The binder covered a patch of strands and loops on a peptidase M10 metallopeptidase domain-containing protein from the Terrabacteria group. This surface combined a nonpolar stretch of one isoleucine and two prolines with a nearby valine, two arginines and several acidic side chains.

Target sequence: MPATREKVRLHLKVLENPDIPIGKMVNAMSEVYSTAGLDVEIVSTETLNLPHLKDVDVGTCTMGNITDEQKELFEYRNNVNDNELTVYFVRSTIPPYNGCAAHPLQRPGAVVTRVASVWTLGHEIGHVLGLQHVNNNDQLMTGNGTGNITNPPPDLNSSEIDTMRNSQYTTPN

Starting nanobody (VHH) sequence: QVQLVESGGGLVQAGGSLRLSCAASGSILSDYSTGWYRQAPGKQRELVAAITDSGKLYYADSVKGRFTLSRDNAKNTVYLQMNSLKPEDTAVYYCNVFMERPYWGQGTQVTVSS

Co-folded model of the target and the binder:
């Protein structure tokens, strides 16, 4: 029988438009996530005028070490429901990453930078949904940088799909 | 093609100074984050200092006050001035530019003798 489709719901907060248009990133994420039976829904898009957070300090980009700038940035989540995620499009992180999925407790979301690859959005949301890095450039969750993905579109394996579909941030359609 | 060439490494006594240079092809250093990483034998590559395209600076705690990163856009070059060097600073130093992925130079060896 076909699997019941579920969805992940995103609110986009734009401090800086990425070099690759956001629509292309969403389409790339949707292509990969469809193989997991997941639809990507963009609930809202909002421009934020926060010049001091365009280059956001993310420190080690780990859940246990959230910086003051991350705490401030992730306060911008008005009208975001508990089971929905935020994505902050910024100019850069410090230190430099393509994105960072570390987020304050109870404020699930990710940061995506101006120089991100087309796959970065899906990769970072994969972390928010509970996925870890793998050592395989054919997979979305490659730990070698999404700019190094081979044989696109990148894959999700069955264990990753189970993890994503069991996340509190994926809901029935 | 992104090309990065590091220079300025060498052997120096503790307390001494070195200035590393990283010359980049084209005018890419003003448009992207750039910086210096280092890797000691058997250790992971670690970020030492970085500068964003807008000029915001980052330094690792272990080098703050001793190392200074600067950028000369006319020469398309970034520099790392390393003062008060310690044996713990011994490593291969790599320049990078951070575009859709990090692009690396071949590295320059810094050895600090006690």
């Amino acid at each position: 029988m076909p699997a019941t489709r579920e969805k992940v719901r995103l609110h986009l907060k734009v401090l800086e438009n990425p070099d690759i248009p956001i629509g292309k990133m969403v389409n790339a994420m949707s292509e990969v996530y469809s193989t997991a039976g997941l639809d990507v829904e963009i609930v809202s898009t909002e421009t934020l005028n926060l010049p001091h957070l365009k280059d956001v300090d993310v420190g080690t980009c780990t859940m246990g070490n959230i910086t003051d700038e991350q705490k401030e940035l992730f306060e911008y989540r008005n009208n975001v429901n508990d089971n929905e995620l935020t994505v902050y499009f910024v100019r850069s992180t410090i230190p430099p990453y393509n994105g960072c999925a570390a987020h304050p407790l109870q404020r699930p979301g990710a940061v995506v930078t101006r120089v991100a690859s087309v796959w970065t959005l899906g990769h970072e949301i994969g972390h928010v949904l509970g996925l870890q890095h793998v050592n395989n450039n054919d997979q979305l969750m490659t730990g070698n940088g999404t700019g190094n993905i081979t044989n696109p579109p990148p894959d999700l394996n069955s264990s990753e799909i189970d993890t994503m579909r069991n996340s509190q941030y994926t809901t029935p359609n | 093609q992104v090309q990065l060439v590091e220079s300025g490494g060498g052997l120096v006594q503790a307390g001494g100074s070195l200035r590393l240079s990283c010359a980049a092809s084209g005018s890419i250093l003003s448009d992207y984050s750039t910086g210096w990483y280092r890797q000691a034998p058997g250790k992971q590559r670690e970020l030492v200092a970085a500068i964003t395209d807008s000029g915001k600076l980052y330094y690792a705690d272990s080098v703050k006050g001793r190392f200074t990163l600067s950028r000369d856009n006319a020469k398309n070059t970034v520099y790392l001035q390393m003062n008060s060097l310690k044996p713990e600073d011994t490593a291969v130093y790599y320049c990078n530019v951070f575009m859709e992925r990090p692009y690396w130079g071949q590295g320059t060896q810094v050895t600090v003798s006690s």

Residues were numbered sequentially along each chain, not by an antibody scheme. All structures and outcomes were computed predictions, and none was measured. Each variant was made from, and compared with, the best design so far, called the baseline.

## Variant 1

The edits were Ser33→Asn in the binder's CDR1 loop, and Asp53→Glu and Tyr58→Leu in CDR2. Ser33 had rested on target Pro96 and Tyr58 on target Ile94, while Asp53 had touched target Arg91, formed a salt bridge with Arg114 and sat near the like-charged Asp55. The combination was predicted to be harmful. No reliable binding pose emerged, leaving the responsible edit unclear.

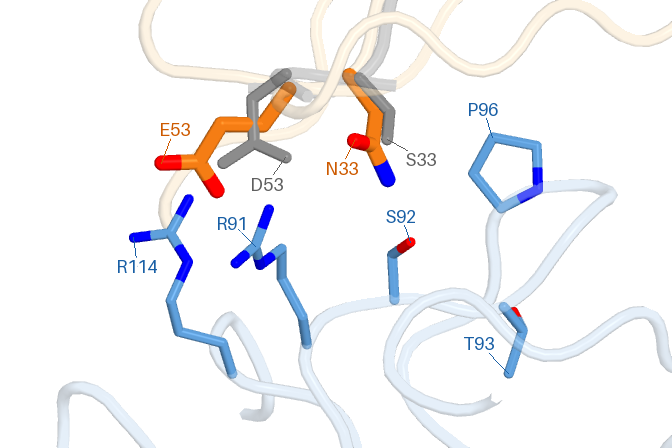
Ser33→Asn and Asp53→Glu overlaid on the baseline pose, with old side chains gray, new ones orange, and target residues, including Arg91, Pro96 and Arg114, blue. The close-ups each come from a single predicted structure, whose polar contacts are dashed; some don't hold up in repeat predictions, and the text doesn't count them.

## Variant 2

Tyr32→Arg, Ser54→Thr and Phe98→Asp altered all three CDRs. Tyr32 had touched target Val115, Ser54 had hydrogen-bonded to target Asp55, and Phe98 had covered target Pro96, Tyr97, Asn98 and Val115. These edits were predicted to be harmful, and the binder could not be placed with confidence. A carboxylate facing largely nonpolar surface was one plausible cause.

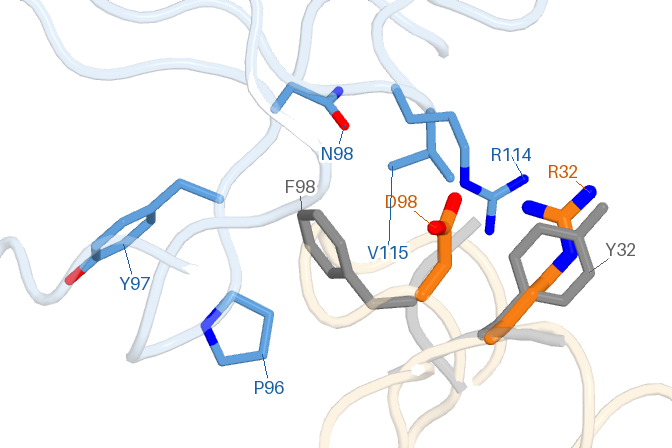
Phe98→Asp and Tyr32→Arg overlaid on the baseline pose beside target Pro96, Tyr97 and Val115.

## Variant 3

Ser33→Thr and Thr34→Ser exchanged neighbors in CDR1, of which only Ser33 had steadily touched the target, at Pro96. The exchange was predicted to be helpful and became the baseline. Thr33 kept that contact, while binder Asp53 lost its salt bridge to target Arg114. Threonine's extra methyl may have suited the proline ring, although neither edit was tested alone.

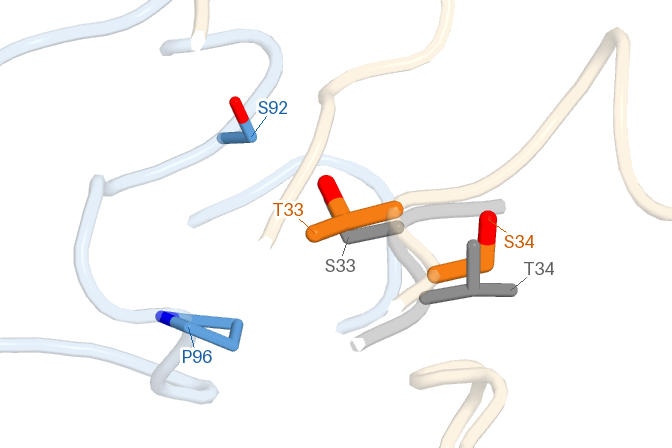
Ser33→Thr and Thr34→Ser with target Ser92 and Pro96.

## Variant 4

Tyr32→Phe removed a hydroxyl beside target Val115, and Phe98→Leu replaced the CDR3 ring lying across the target's Pro96 and Val115 region. The pair was predicted to be very harmful. With no dependable pose, the cause stayed uncertain, though position 32 may have needed a polar group.

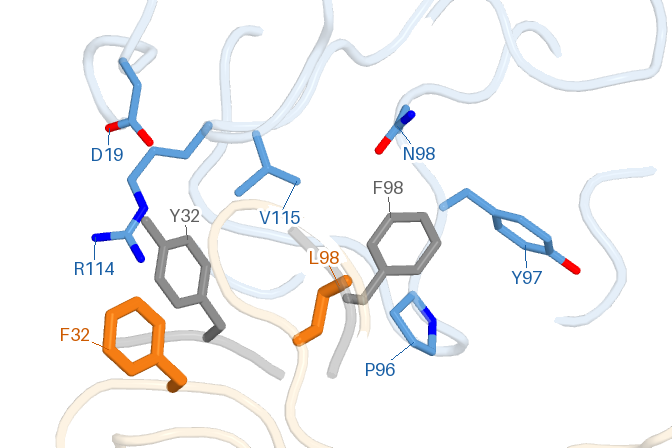
Phe98→Leu and Tyr32→Phe near target Pro96, Arg114 and Val115.

## Variant 5

Tyr32→His was combined with Asp53→Ala. Tyr32 had leaned on target Val115, and Asp53, now salt-bridged to target Arg91, had remained close to target Asp55. Predicted to be very helpful, both edits were carried forward.

His32 hydrogen-bonded to target Arg114, and Ala53 still touched target Arg91. Binder Ser54 and Lys56 gained hydrogen bonds to target Asp55 and the target His52 backbone, respectively, while CDR3 lost contacts with target Asn98. Relief of repulsion between the two aspartates may have let CDR2 settle, but the new histidine bond could also have contributed.

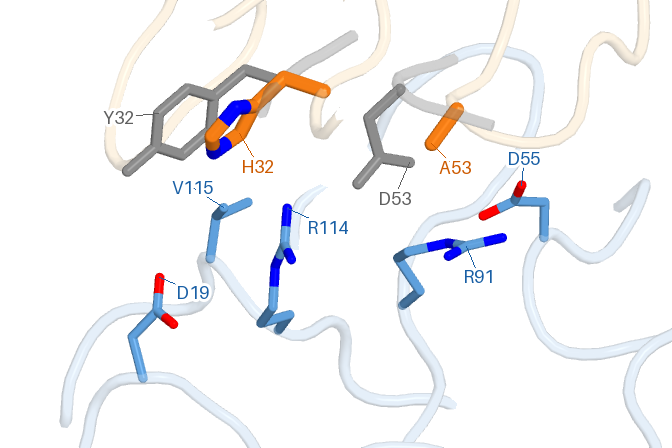
Asp53→Ala and Tyr32→His among target Asp55, Arg91, Arg114 and Val115.

## Variant 6

This variant carried Thr52→His and Met99→Tyr. Thr52 had hydrogen-bonded to target Asp55 and lain against both it and Ile94, whereas Met99 had only grazed target Asn98 and Val115. The changes were predicted to be very harmful, and the binder's placement became uncertain. Histidine may have been too bulky for the space beside the aspartate.

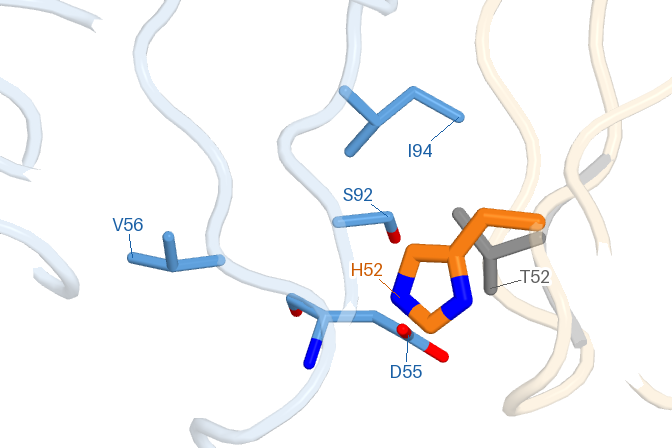
Thr52→His overlaid on the baseline pose near target Asp55 and Ile94.

## Variant 7

Thr52→Ser trimmed the residue touching target Asp55 and Ile94, while Tyr58→Lys replaced a ring resting on target Ile94 and Pro95. Together they were predicted to be very harmful, yielding no trustworthy pose. Because serine preserved the hydroxyl, the likelier cause was trading a flat aromatic surface for a flexible, charged chain.

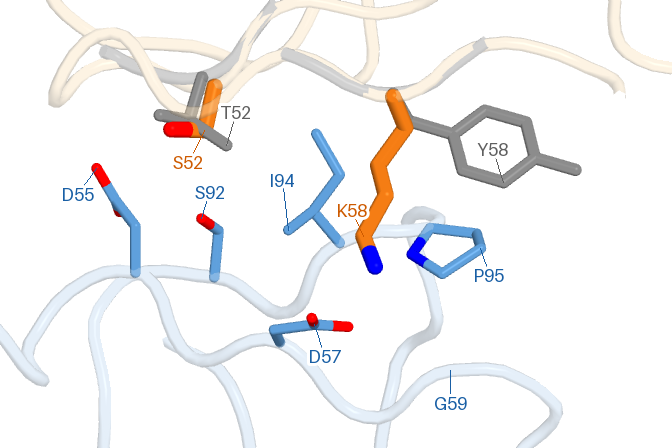
Tyr58→Lys and Thr52→Ser overlaid on the baseline pose with target Asp55, Ile94 and Pro95.

## Variant 8

The edits were Thr52→Ala, Lys56→Arg and Glu100→Asp. Thr52 had bonded to target Asp55, and Glu100 had brushed target Asn98 and Val115. Lys56 had hydrogen-bonded to the target backbone at His52 and Asp55 and formed a salt bridge with Glu69. The set was predicted to be harmful.

Ala52 lost the hydrogen bond and the contact with target Ile94. Arg56 kept the salt bridge but not the bond to target His52, and Asp100 gained a backbone hydrogen bond to target Asn98. The thinner polar network around CDR2 probably outweighed that gain.

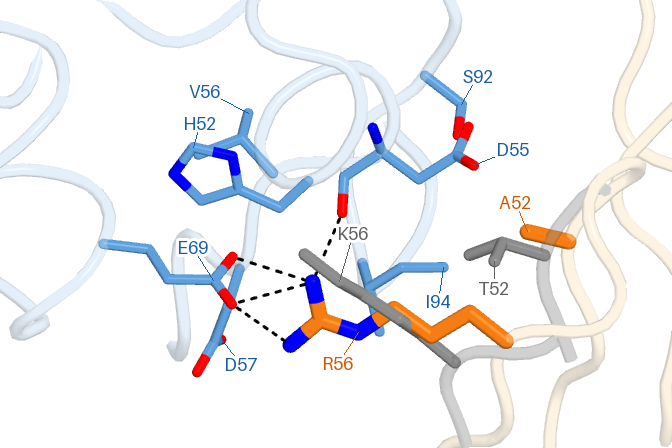
Lys56→Arg and Thr52→Ala beside target His52, Asp55 and Glu69.

## Variant 9

Phe98→Leu alone replaced the ring that had contacted target Pro96, Tyr97 and Val115. It was predicted to be helpful and entered the baseline. Leu98 touched only target Pro96, which gained contacts with binder Leu47 and Ala50 and lost one with binder Thr33. The smaller side chain may have let the binder reseat around the proline. The result also pointed to Tyr32→Phe, or the different background, as the problem in variant 4.

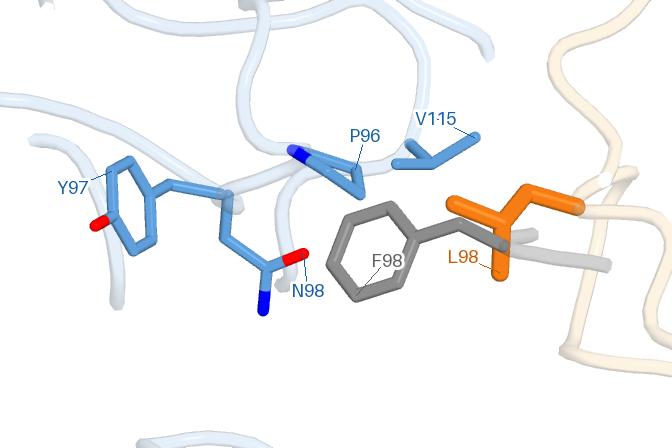
Phe98→Leu with target Pro96, Tyr97, Asn98 and Val115.

## Variant 10

Thr52→Ser removed a methyl from the residue contacting target Asp55 and Ile94. The edit was predicted to be harmless but brought no clear gain, so the baseline stood. Ser52 kept the hydrogen bond to target Asp55 and lost the isoleucine contact, while binder Thr33 returned to target Pro96. The hydroxyl apparently mattered more than the methyl.

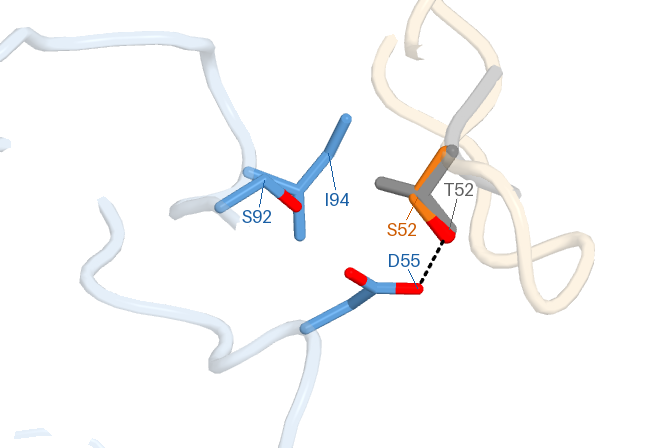
Thr52→Ser beside target Asp55, Ser92 and Ile94.

## Variant 11

Thr52→Ser was joined by Met99→Lys and Pro102→Ser in CDR3. Thr52 had contacted target Asp55 and Ile94, Met99 had skimmed target Asp19 and Val115, and Pro102 had made no lasting contact. The trio was predicted to be helpful and was retained.

Ser52 bonded to target Asp55, Lys99 grazed target Val115, and Ser102 had no steady partner. Binder Leu98 shifted from target Pro96 to Val115 as binder Thr33 regained the proline. Since Thr52→Ser alone had been neutral, the CDR3 edits probably contributed, though their own contacts did not explain how.

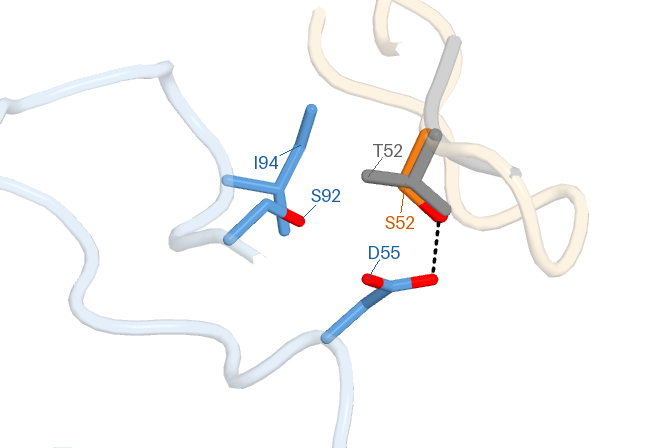
Thr52→Ser with target Asp55, Ser92 and Ile94.

## Variant 12

Ser52→Ala removed the hydroxyl bonded to target Asp55, and Leu98→Phe restored a ring where leucine had touched target Val115. This pairing was predicted to be harmful. Phe98 reached target Pro96, Tyr97 and Val115, and binder Lys56 gained target Ile94, but Ala52 touched the aspartate without bonding to it. Both the missing bond and the larger ring may have counted against the variant, despite its broader contact.

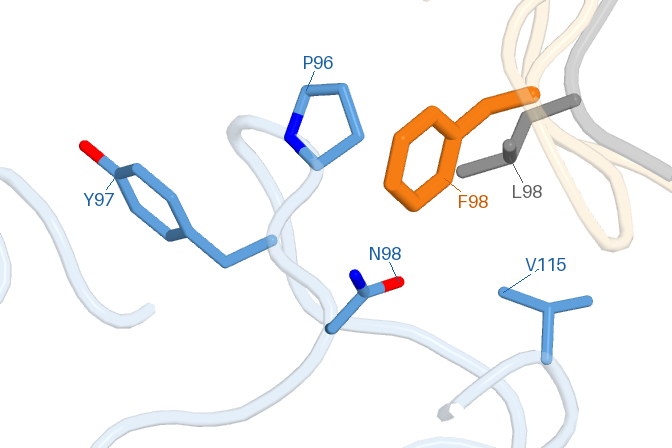
Leu98→Phe near target Pro96, Tyr97 and Val115.

## Variant 13

Thr33→Gly, Ala53→Val and Tyr58→Gln changed residues that had rested, respectively, on target Pro96, Arg91, and the Ile94 and Pro95 pair. Their joint effect was predicted to be very harmful, and no convincing pose remained. Lost packing along the nonpolar stretch was a likely cause, though crowding by valine was also possible.

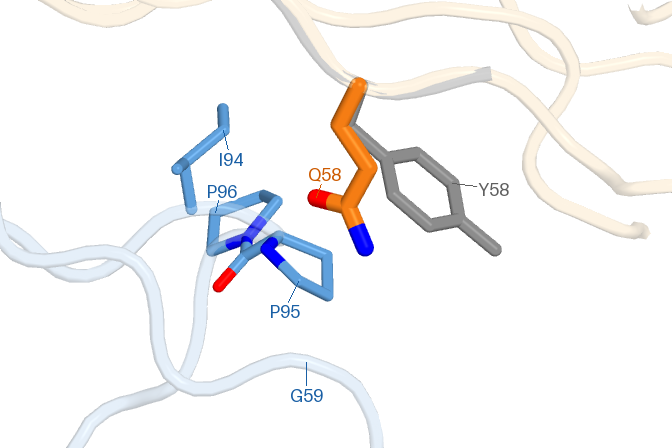
Tyr58→Gln overlaid on the baseline pose beside target Ile94, Pro95 and Pro96.

## Variant 14

Lys56→Tyr replaced the side chain that had bonded to the target backbone at His52 and Asp55 and paired with target Glu69. This single edit was predicted to be very harmful. The complex could not be modelled reliably, probably because a neutral ring could supply neither the ammonium group's charge nor its several hydrogen bonds.

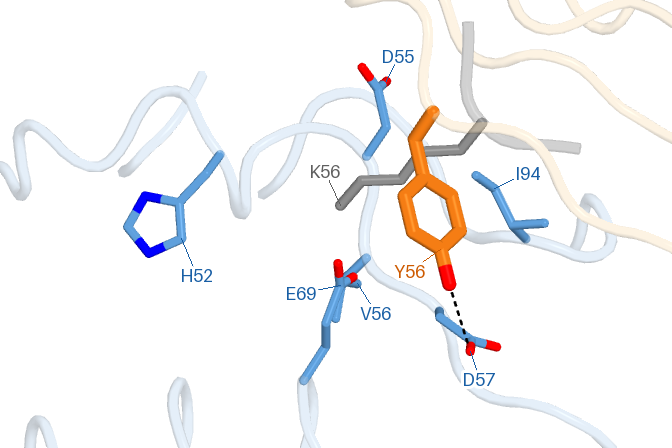
Lys56→Tyr among target His52, Asp55 and Glu69.

## Variant 15

Tyr58→Lys was paired with Lys99→Ile. Tyr58 had covered target Ile94 and Pro95, while Lys99 had scarcely reached target Val115. The variant was predicted to be very harmful, with no well-defined pose. It shared Tyr58→Lys with variant 7, whose other edit was neutral alone, which strengthened the inference that the ring mattered.

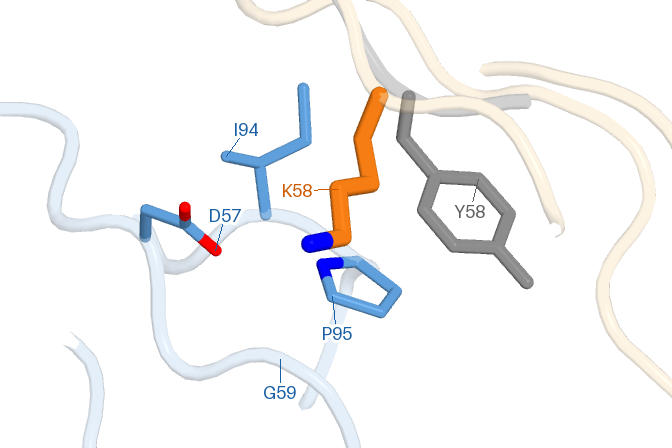
Tyr58→Lys near target Asp57, Ile94 and Pro95.

## Variant 16

Ser52→Asn enlarged the residue bonded to target Asp55, and Ala53→Asp put an acid where alanine had touched target Arg91. The two were predicted to be very harmful and left the binding mode unresolved. Renewed repulsion from target Asp55 would fit variant 5, although asparagine might also have crowded the site.

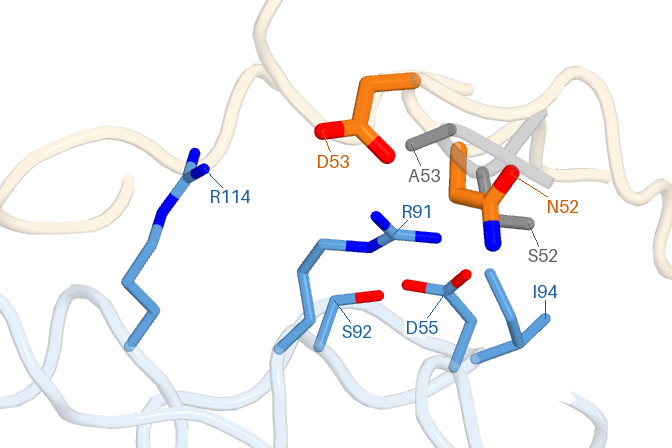
Ser52→Asn and Ala53→Asp with target Asp55, Arg91 and Arg114.

## Variant 17

Thr33→Val and Ala50→Tyr altered two residues lying against target Pro96, while Ser52→Gly removed a side chain bonded to target Asp55. The combination was predicted to be very harmful. No credible pose was obtained, perhaps because tyrosine could not fit where alanine had, or because the serine's hydrogen bond was gone.

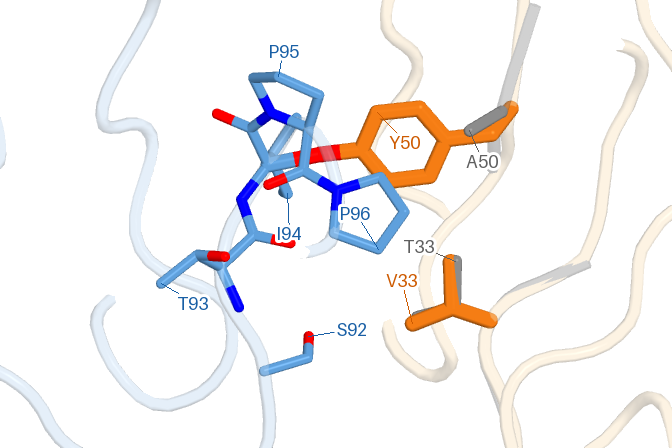
Ala50→Tyr and Thr33→Val overlaid on the baseline pose near target Ile94, Pro95 and Pro96.

## The resulting design and the target's preferences

Variant 11 was the best design overall, with a confidently modelled interface predicted to be far better than the starting one. It carried Tyr32→His, Ser33→Thr, Thr34→Ser, Thr52→Ser, Asp53→Ala, Phe98→Leu, Met99→Lys and Pro102→Ser.

Final sequence: QVQLVESGGGLVQAGGSLRLSCAASGSILSDHTSGWYRQAPGKQRELVAAISASGKLYYADSVKGRFTLSRDNAKNTVYLQMNSLKPEDTAVYYCNVLKERSYWGQGTQVTVSS

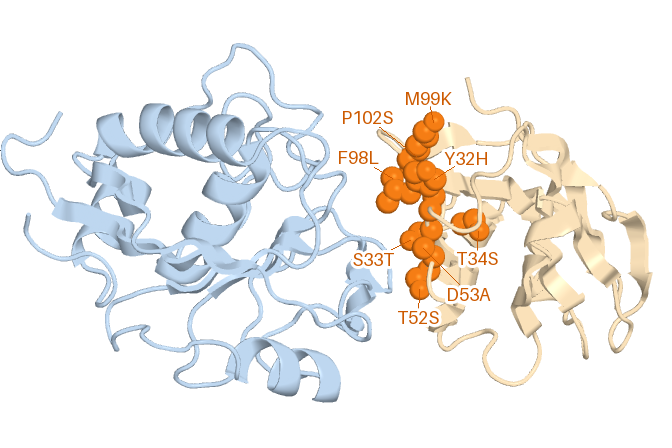
The whole final complex, with the target pale blue, the binder pale orange and side chains differing from the start as orange spheres.

The predictions favored a compact polar network in CDR2 around target Asp55. It comprised small hydroxyl side chains at binder positions 52 and 54, a small neutral residue at 53, and lysine at 56 reaching target Glu69 and the nearby backbone. In CDR1, binder Asp31 and His32 supplied polar partners for target Arg114.

Over the nonpolar surface, the predictions favored an aromatic ring at binder position 58 against target Ile94 and Pro95. Binder Thr33, Ala50 and framework Leu47 surrounded target Pro96, and leucine was preferred to phenylalanine at binder position 98, near target Val115.

The clearest change to avoid was losing the positive charge at binder position 56. On the less direct evidence of combined edits, the predictions also disfavored acids at binder positions 53 and 98, bulk at 50 and 52, and removal of the hydroxyl at 52 or the ring at 58.